Side-chain preferences of a nanobody modelled against an ECF sigma factor

The target was an RNA polymerase sigma-70 factor of the ECF subfamily from Rhodospirillales, one of a class of proteins that direct bacterial RNA polymerase to particular promoters. The site lay in the C-terminal part of the sequence, across several helices and their adjoining loops.

Target sequence: MKLGSGGGTPDGKLLDGIAKGDRDAFTAFYQRHNRALFAFLVKLVRERELAEEVLSETMLEVWRQAGRFEGKSSVTTWLFSIGHHKAVSRLRKKREVALDDDVAAAIEDQAPGPDSIAAGQGMSRLLQGLMEKLSLDHREILHLAYFQEFSVQEIADTLDLPENTVKTRMFYARQKLKGMLEAAGVKGASV

Starting binder, a 121-residue nanobody: QVQLVESGGALVQPGGSLRLSCAASGFTFHLADMRWYRQAPGKEREWVAGIGVLSYRIKYEDSVKGRFTISRDDARNTVYLQMNSLKPEDTAVYYCAKLGDEFISEEVDYWGQGTQVTVSS

Co-folded model of the target and the binder:
């Protein structure tokens, strides 16, 4: 079950309409998916204006390619795959900074203080803040897993990776988060 | 060491309610996927409900949907199972479980000792 999408016309039927130039179908598709897709994109590029540009480009591609959707994956997986590809293309200009997630160890400037951890909401914000400091590869996989609730197969399809690679990358991403939680003083992070 | 300690099991009448708790320690609870299982006498242990990181990926076995609610309190390292509209077929030992570190693993890494729930008039 996915957050942010309720009932209404199935995504496949919306795509069929989009392929035929149905602007109401496109509007409905955009309204259903724009917030979840934007949340994913802004986590990847870490800049609101760039995420908005990538969102627009992704939705334009949906308009162009709706008739080419073959149903080999879910519509949501297909949509996020397009968005991911466009986001990665924009980030290649920043590849040195984006690829060096080992420098995230000094995260105190952005981590909430100990007092903000006392509430369950504070822990959620801390964990989400730490996730934003990970490498691109780790951020994308954790976001898809935790916030979009994708299966291993859906993540693999979205990122164009083997399922075993998804599992391994998730393991190391979680290990890095654990280390970041320990550095922030969160009790119980030992293995 | 990993510890999972269930509590809250009791004898209750049909239609009644119980809240089970699972206090966790010895691992990074905030990054763990947690589940409740149950085992009726003479039957195999069966999955009841699951909850993931940040309270995402909440899922229920069909027979308990709408009656049971799983939740987690990351500040207290505790998982809860609120059980409403209890039926005699809900009688079982209820176990808290921590899944393995593999993402979306179906493999249980550690089990609690269990708490007995009995539903009878």
């Amino acid at each position: 079950m996915k957050l942010g999408s309720g009932g209404g016309t199935p995504d496949g039927k919306l795509l069929d309409g989009i392929a035929k130039g149905d602007r109401d179908a496109f509007t409905a598709f955009y309204q259903r998916h724009n917030r979840a897709l934007f949340a994913f994109l802004v986590k990847l590029v870490r800049e609101r204006e760039l995420a908005e540009e990538v969102l627009s480009e992704t939705m334009l591609e949906v308009w162009r390619q709706a008739g080419r959707f073959e149903g080999k994956s879910s519509v949501t997986t297909w949509l996020f795959s397009i968005g991911h590809h466009k986001a990665v293309s924009r980030l290649r200009k920043k590849r040195e900074v984006a690829l060096d997630d080992d420098v995230a160890a000094a995260i105190e400037d952005q981590a909430p203080g100990p007092d903000s951890i006392a509430a369950g909401q504070g822990m959620s914000r801390l964990l989400q803040g730490l996730m934003e400091k990970l490498s691109l590869d780790h951020r994308e996989i954790l976001h898809l897993a935790y916030f979009q609730e994708f299966s291993v197969q859906e993540i693999a399809d979205t990122l164009d990776l083997p399922e075993n690679t998804v599992k391994t990358r998730m393991f190391y991403a979680r290990q890095k988060l654990k280390g970041m939680l320990e550095a922030a003083g969160v009790k119980g992070a030992s293995v | 060491q990993v510890q999972l300690v269930e509590s809250g099991g009791a004898l209750v009448q049909p239609g009644g309610s119980l809240r089970l708790s699972c206090a966790a320690s010895g691992f990074t609870f905030h990054l763990a996927d947690m589940r409740w299982y149950r085992q009726a006498p003479g039957k195999e242990r069966e999955w009841v409900a699951g909850i993931g990181v940040l309270s995402y990926r909440i899922k229920y076995e069909d027979s308990v949907k709408g009656r049971f609610t799983i939740s987690r309190d990351d500040a207290r390292n505790t998982v809860y199972l609120q059980m409403n509209s209890l039926k005699p077929e809900d009688t079982a030992v209820y176990y808290c479980a921590k899944l393995g570190d593999e993402f979306i693993s179906e493999e249980v890494d550690y089990w609690g000792q269990g708490t007995q729930v009995t539903v009878s008039s």

All structures and changes in binding were computed, and none was confirmed by measurement. Residues were numbered sequentially along each chain, not by an antibody scheme. Each candidate was made from, and ranked against, the best design so far, termed the reference.

With tyrosine 56 changed to arginine in CDR2, the binder was predicted to bind more readily. The tyrosine had rested against Tyr146, Phe147 and Glu149 of the target. Arginine still touched Tyr146, but also hydrogen-bonded to the backbone of both aromatic residues and formed a salt bridge with Glu149. Elsewhere, binder Asp33 gained a hydrogen bond to target Tyr146 and a salt bridge with target Arg174. These polar contacts may have contributed to the gain, and the candidate became the reference.

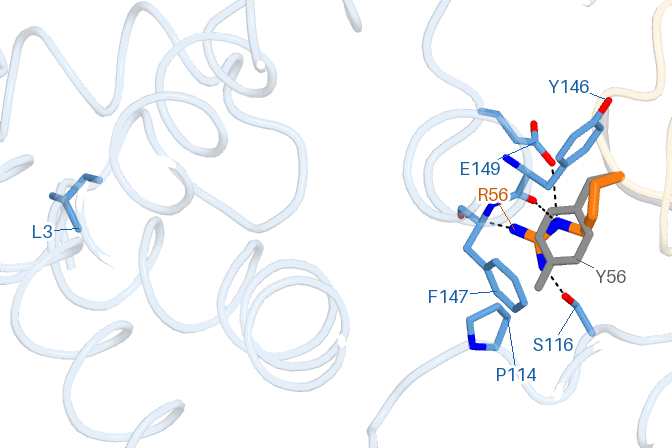
Tyrosine 56 to arginine beside target Tyr146, Phe147 and Glu149, with the old side chain gray, the new one orange and target residues blue. Only one of the repeated predictions is pictured each time, with dashes for its possible hydrogen bonds; a bond that most other predictions lack is treated as absent in the text.

Modelling suggested that, upon substitution of leucine 54 to asparagine in CDR2, the binder lost much of its affinity. The leucine had lain against target Ser124, Leu127, Gln128, Met131 and Phe147, whereas the candidate could not be placed reliably. A polar amide was probably a poor match for this largely nonpolar patch, and leucine was retained.

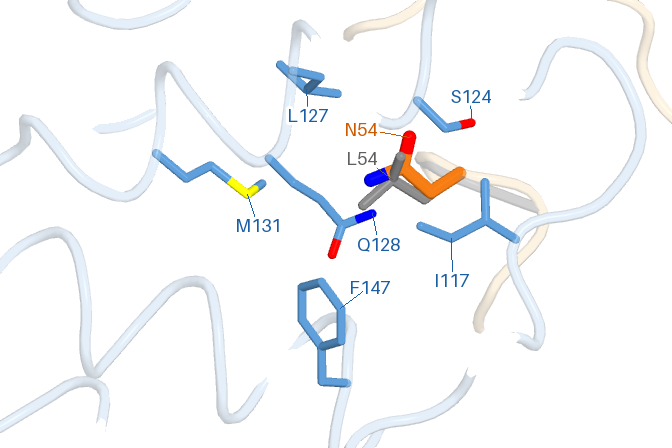
Leucine 54 to asparagine, overlaid on the reference pose, with target Ser124, Leu127, Met131 and Phe147.

For histidine 30 to phenylalanine in CDR1, the computed verdict was strongly unfavorable. The histidine had contacted target Met123, and no dependable complex emerged without it. Although phenylalanine often suits a methionine neighbor, its larger, rigid ring may not have fitted here. The reference was unchanged.

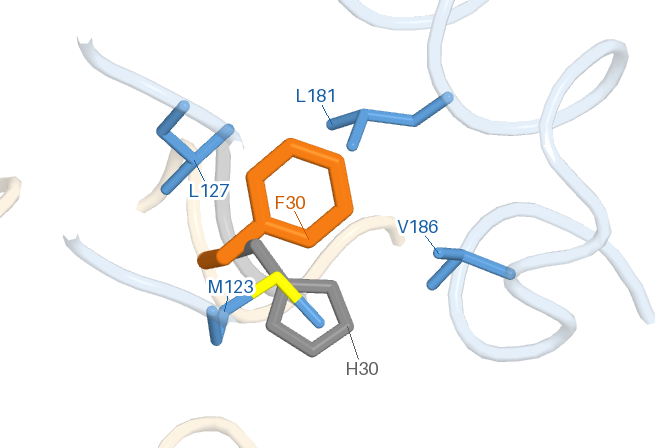
Histidine 30 to phenylalanine near target Met123, Leu127, Leu181 and Val186.

The substitution of valine 53 to tyrosine in CDR2 greatly weakened predicted affinity. Valine had sat against target Tyr146, but the candidate had no well-defined binding position. A much larger side chain plausibly crowded a space suited to a compact one, and valine stayed.

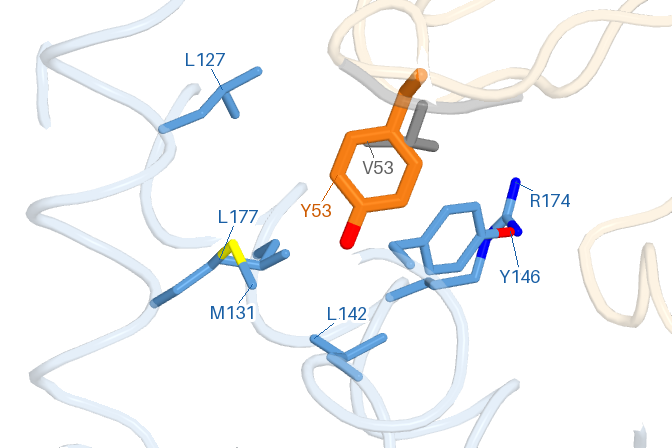
Valine 53 to tyrosine among target Leu142, Tyr146, Arg174 and Leu177.

The binder was next changed by arginine 57 to asparagine in CDR2, and what followed was a predicted impairment. Arginine had hydrogen-bonded to the target backbone at Ala145, Glu149 and Phe150. Asparagine reached only Ala145 in this way, although its own backbone still bonded to Glu149. The contacts of binder Asp33 with target Tyr146 and binder Leu54 with target Met131 also disappeared. The shorter side chain seemed unable to span the same backbone groups and was not adopted.

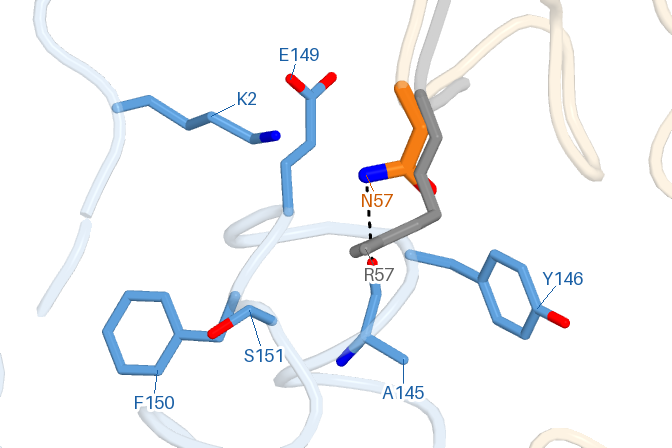
Arginine 57 to asparagine beside target Ala145, Tyr146, Glu149 and Phe150.

In the presence of threonine 28 to glutamate in CDR1, modelled binding appeared greatly diminished. Threonine had touched target Ala189, while the candidate's placement was too uncertain to assign contacts. Repulsion from nearby target Glu182 was one possible cause, although the target's Lys178 was also close. The substitution was set aside.

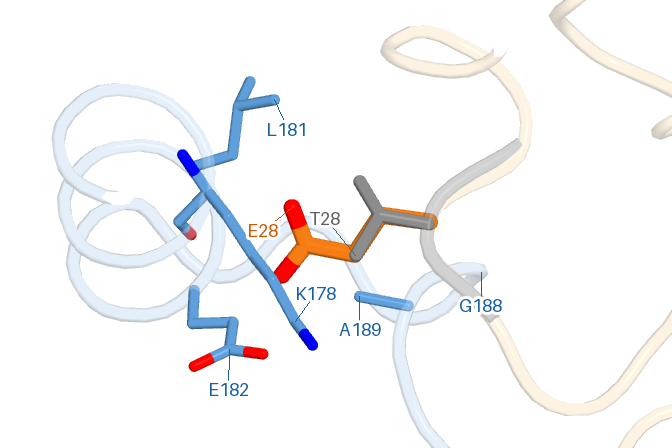
Threonine 28 to glutamate, overlaid on the reference pose, with target Lys178, Glu182 and Ala189.

Carrying serine 55 to phenylalanine in CDR2, the binder was expected to bind far less readily. Serine had made no consistent contact with the target, and the candidate gave no trustworthy complex, so contacts did not explain the result. The loop may have lacked room for a ring, and serine was kept.

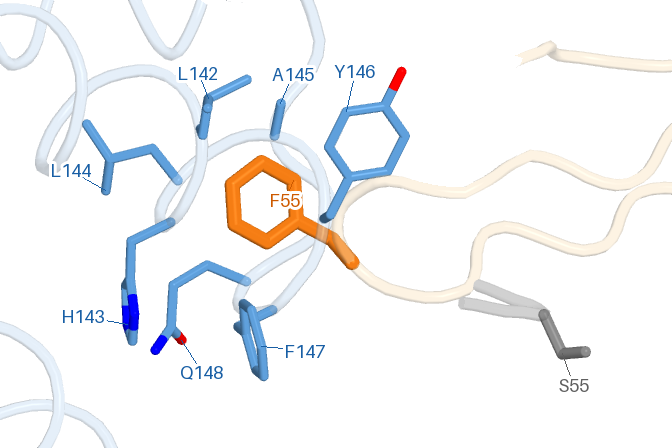
Serine 55 to phenylalanine, overlaid on the reference pose, with target Tyr146, Phe147 and Gln148.

Modelling indicated that, with leucine 31 to glutamine in CDR1 and aspartate 101 to tryptophan in CDR3 together, the binder lost affinity sharply. Leu31 had nestled among target Leu127, Leu177, Lys178 and Leu181, its backbone hydrogen-bonded to Arg174, while Asp101 had touched target Phe171. The candidate could not be positioned with confidence and was dropped. Either polarity in the leucine cluster or added bulk in CDR3 could have been responsible, as neither was tested alone.

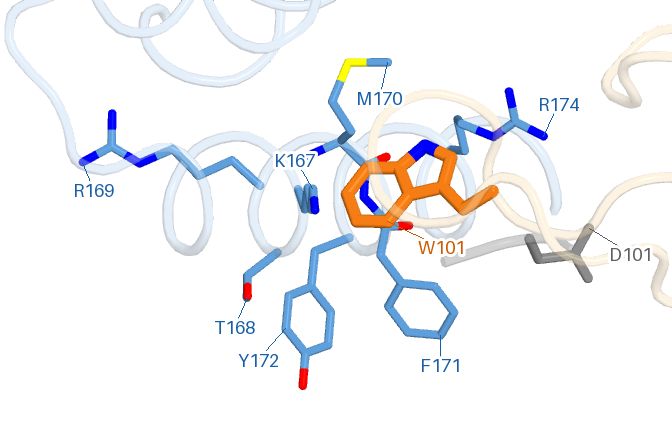
Aspartate 101 to tryptophan, overlaid on the reference pose, with target Lys167, Met170, Phe171 and Arg174.

Turning to phenylalanine 27 to histidine in CDR1, the predicted verdict was highly unfavorable. The phenylalanine had only grazed target Gly188 and Ala189, too little to explain why the candidate had no reliable binding mode. An aromatic residue here commonly supports the fold of CDR1, so the effect may have been indirect. Phenylalanine remained.

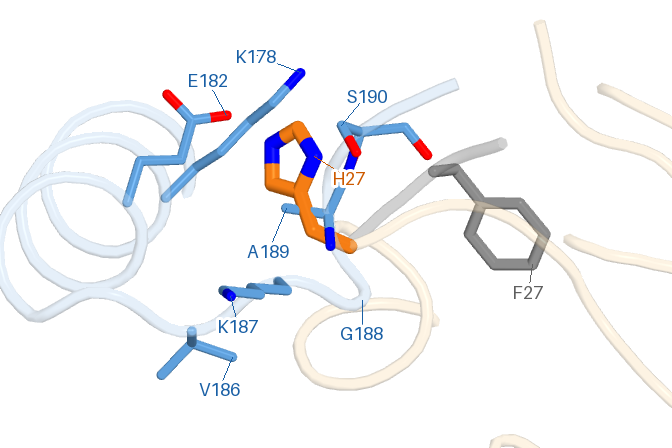
Phenylalanine 27 to histidine, overlaid on the reference pose, with target Lys187, Gly188 and Ala189.

The substitution of arginine 57 to lysine weakened computed affinity. Lysine preserved the charge, the packing against target Tyr146 and Glu149, and the bond from its own backbone to Glu149, and binder Arg56 gained contact with target Phe147. However, the side-chain hydrogen bonds to the target backbone were gone. Taken with the asparagine result, this suggested that arginine's long reach and branched hydrogen-bonding tip mattered beyond its charge. Arginine was retained.

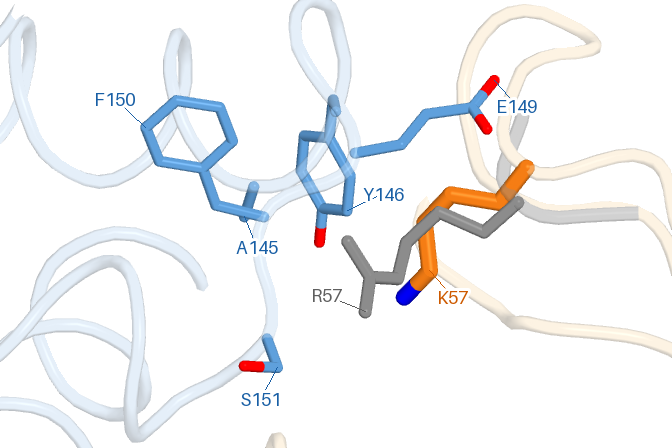
Arginine 57 to lysine beside target Ala145, Tyr146, Glu149 and Phe150.

The binder was then altered by threonine 28 to valine, and the predicted consequence was enhanced binding. Whereas threonine had touched target Ala189, valine lay against target Lys178 and Glu182. Binder His30 gained contact with target Leu181 and Val186, and the backbone of binder Asp101 bonded to target Arg174. In exchange, binder Asp33 lost its links to target Tyr146 and Arg174, and binder Arg57 no longer touched Tyr146. A small nonpolar residue, unlike glutamate, may have let CDR1 settle along the helix. This candidate became the reference.

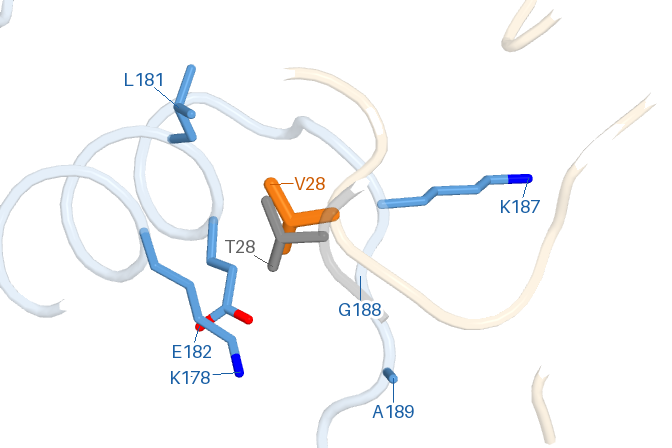
Threonine 28 to valine near target Lys178, Leu181, Glu182 and Ala189.

With histidine 30 to isoleucine present, modelled binding appeared enhanced. Histidine had contacted target Met123, Leu181 and Val186; isoleucine kept Met123 and Leu181 and traded Val186 for Leu127. Binder Ile104 also picked up target Ser151. Given the phenylalanine result, this hydrophobic patch seemed to prefer a branched aliphatic shape to a large ring, although that comparison involved an earlier reference. Isoleucine was carried forward.

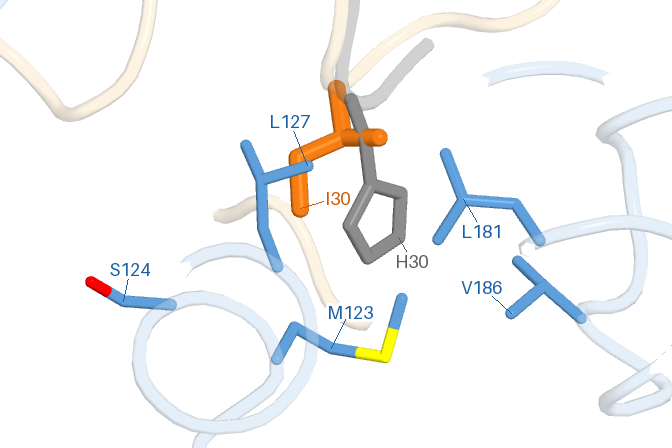
Histidine 30 to isoleucine among target Met123, Leu127, Leu181 and Val186.

Bearing both arginine 56 to glycine in CDR2 and isoleucine 104 to glycine in CDR3, the binder was predicted to bind more readily. In the reference, Arg56 had leaned on target Tyr146, Phe147 and Glu149 without its earlier polar bonds, and Ile104 had touched target Ser151. The glycines merely brushed target Glu149 and Val152, respectively. Meanwhile, binder Asp101 and Glu102 formed salt bridges with target Arg174 and Lys167, respectively, and binder Phe103 reached target Val166. Less bulk or more flexibility may have let CDR3 seat better, but neither substitution could be credited alone. Both entered the reference.

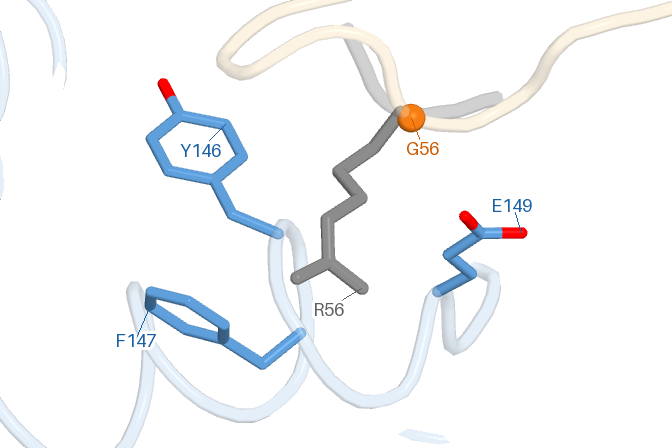
Arginine 56 to glycine beside target Tyr146, Phe147 and Glu149.

Modelling suggested that, on changing leucine 54 to valine, the binder lost affinity. Leucine had reached target Ser124, Leu127, Gln128 and Phe147, whereas valine met only Tyr146 and Phe147. Binder Leu31 also lost target Leu127, and new contacts of binder Val28 and Phe103 with target Glu182 and Ser151, respectively, did not appear to compensate. Together with the asparagine result, this implied a need for both length and nonpolar character, and leucine stayed.

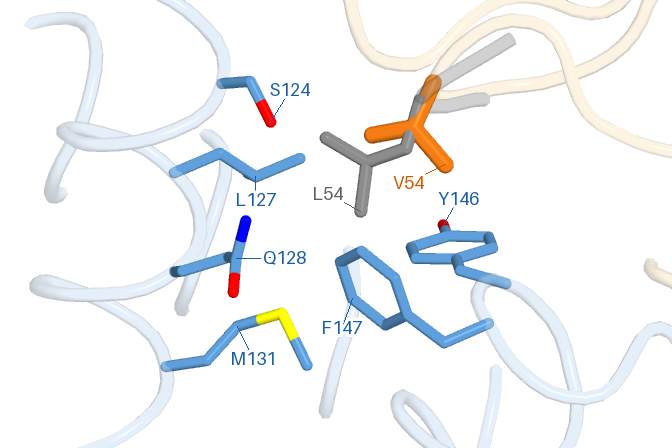
Leucine 54 to valine among target Ser124, Leu127, Gln128, Tyr146 and Phe147.

For arginine 57 to asparagine combined with phenylalanine 103 to threonine in CDR3, the computed verdict was unfavorable. Asn57 kept its packing and backbone bond with target Glu149 but lacked arginine's side-chain hydrogen bonds. Phe103 had occupied a pocket of target Ala145, Val152, Ile155, Val166 and Met170, while threonine touched only Lys167 and Met170. The salt bridge from binder Glu102 to target Lys167 was also lost. Because asparagine alone had already ranked lower, threonine's share remained uncertain. Neither was adopted.

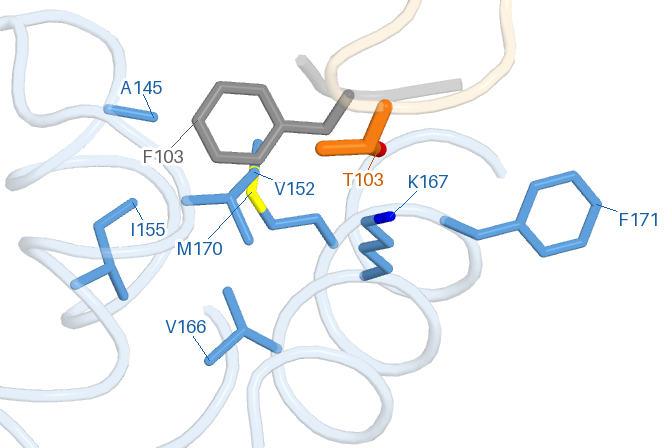
Phenylalanine 103 to threonine among target Ala145, Val152, Ile155, Val166 and Met170.

The highest-ranked design was thus the candidate with both glycines, differing from the start by threonine 28 to valine, histidine 30 to isoleucine, tyrosine 56 to glycine and isoleucine 104 to glycine. Its predicted binding was far better than that of the start, and its interface was modelled with moderate confidence.

Final sequence: QVQLVESGGALVQPGGSLRLSCAASGFVFILADMRWYRQAPGKEREWVAGIGVLSGRIKYEDSVKGRFTISRDDARNTVYLQMNSLKPEDTAVYYCAKLGDEFGSEEVDYWGQGTQVTVSS

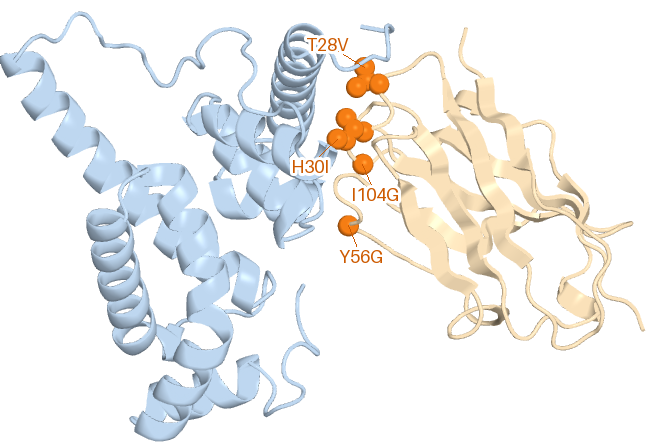
The final complex, with the target pale blue, the binder pale orange and the side chains that differ from the start as orange spheres.

Overall, the predictions favored aliphatic side chains against the target's helices: a small one at binder position 28 beside target Lys178, and binder Ile30, Leu31 and Leu54 across the surface formed by target Met123, Leu127, Phe147, Leu177 and Leu181. They favored a compact valine at binder position 53 and arginine at 57 to bond with the target backbone at Ala145, Glu149 and Phe150. In CDR3, the best model placed Phe103 in a hydrophobic pocket and the acidic Asp101 and Glu102 against target Arg174, Lys178 and Lys167, although none of these binder positions was varied alone. Glycines at binder positions 56 and 104 were favored as a pair. The predictions disfavored large rings at binder positions 30, 53 and 55, glutamate at 28, histidine in place of Phe27, a polar or shorter residue at 54, lysine or asparagine at 57, and glutamine at 31 combined with tryptophan at 101.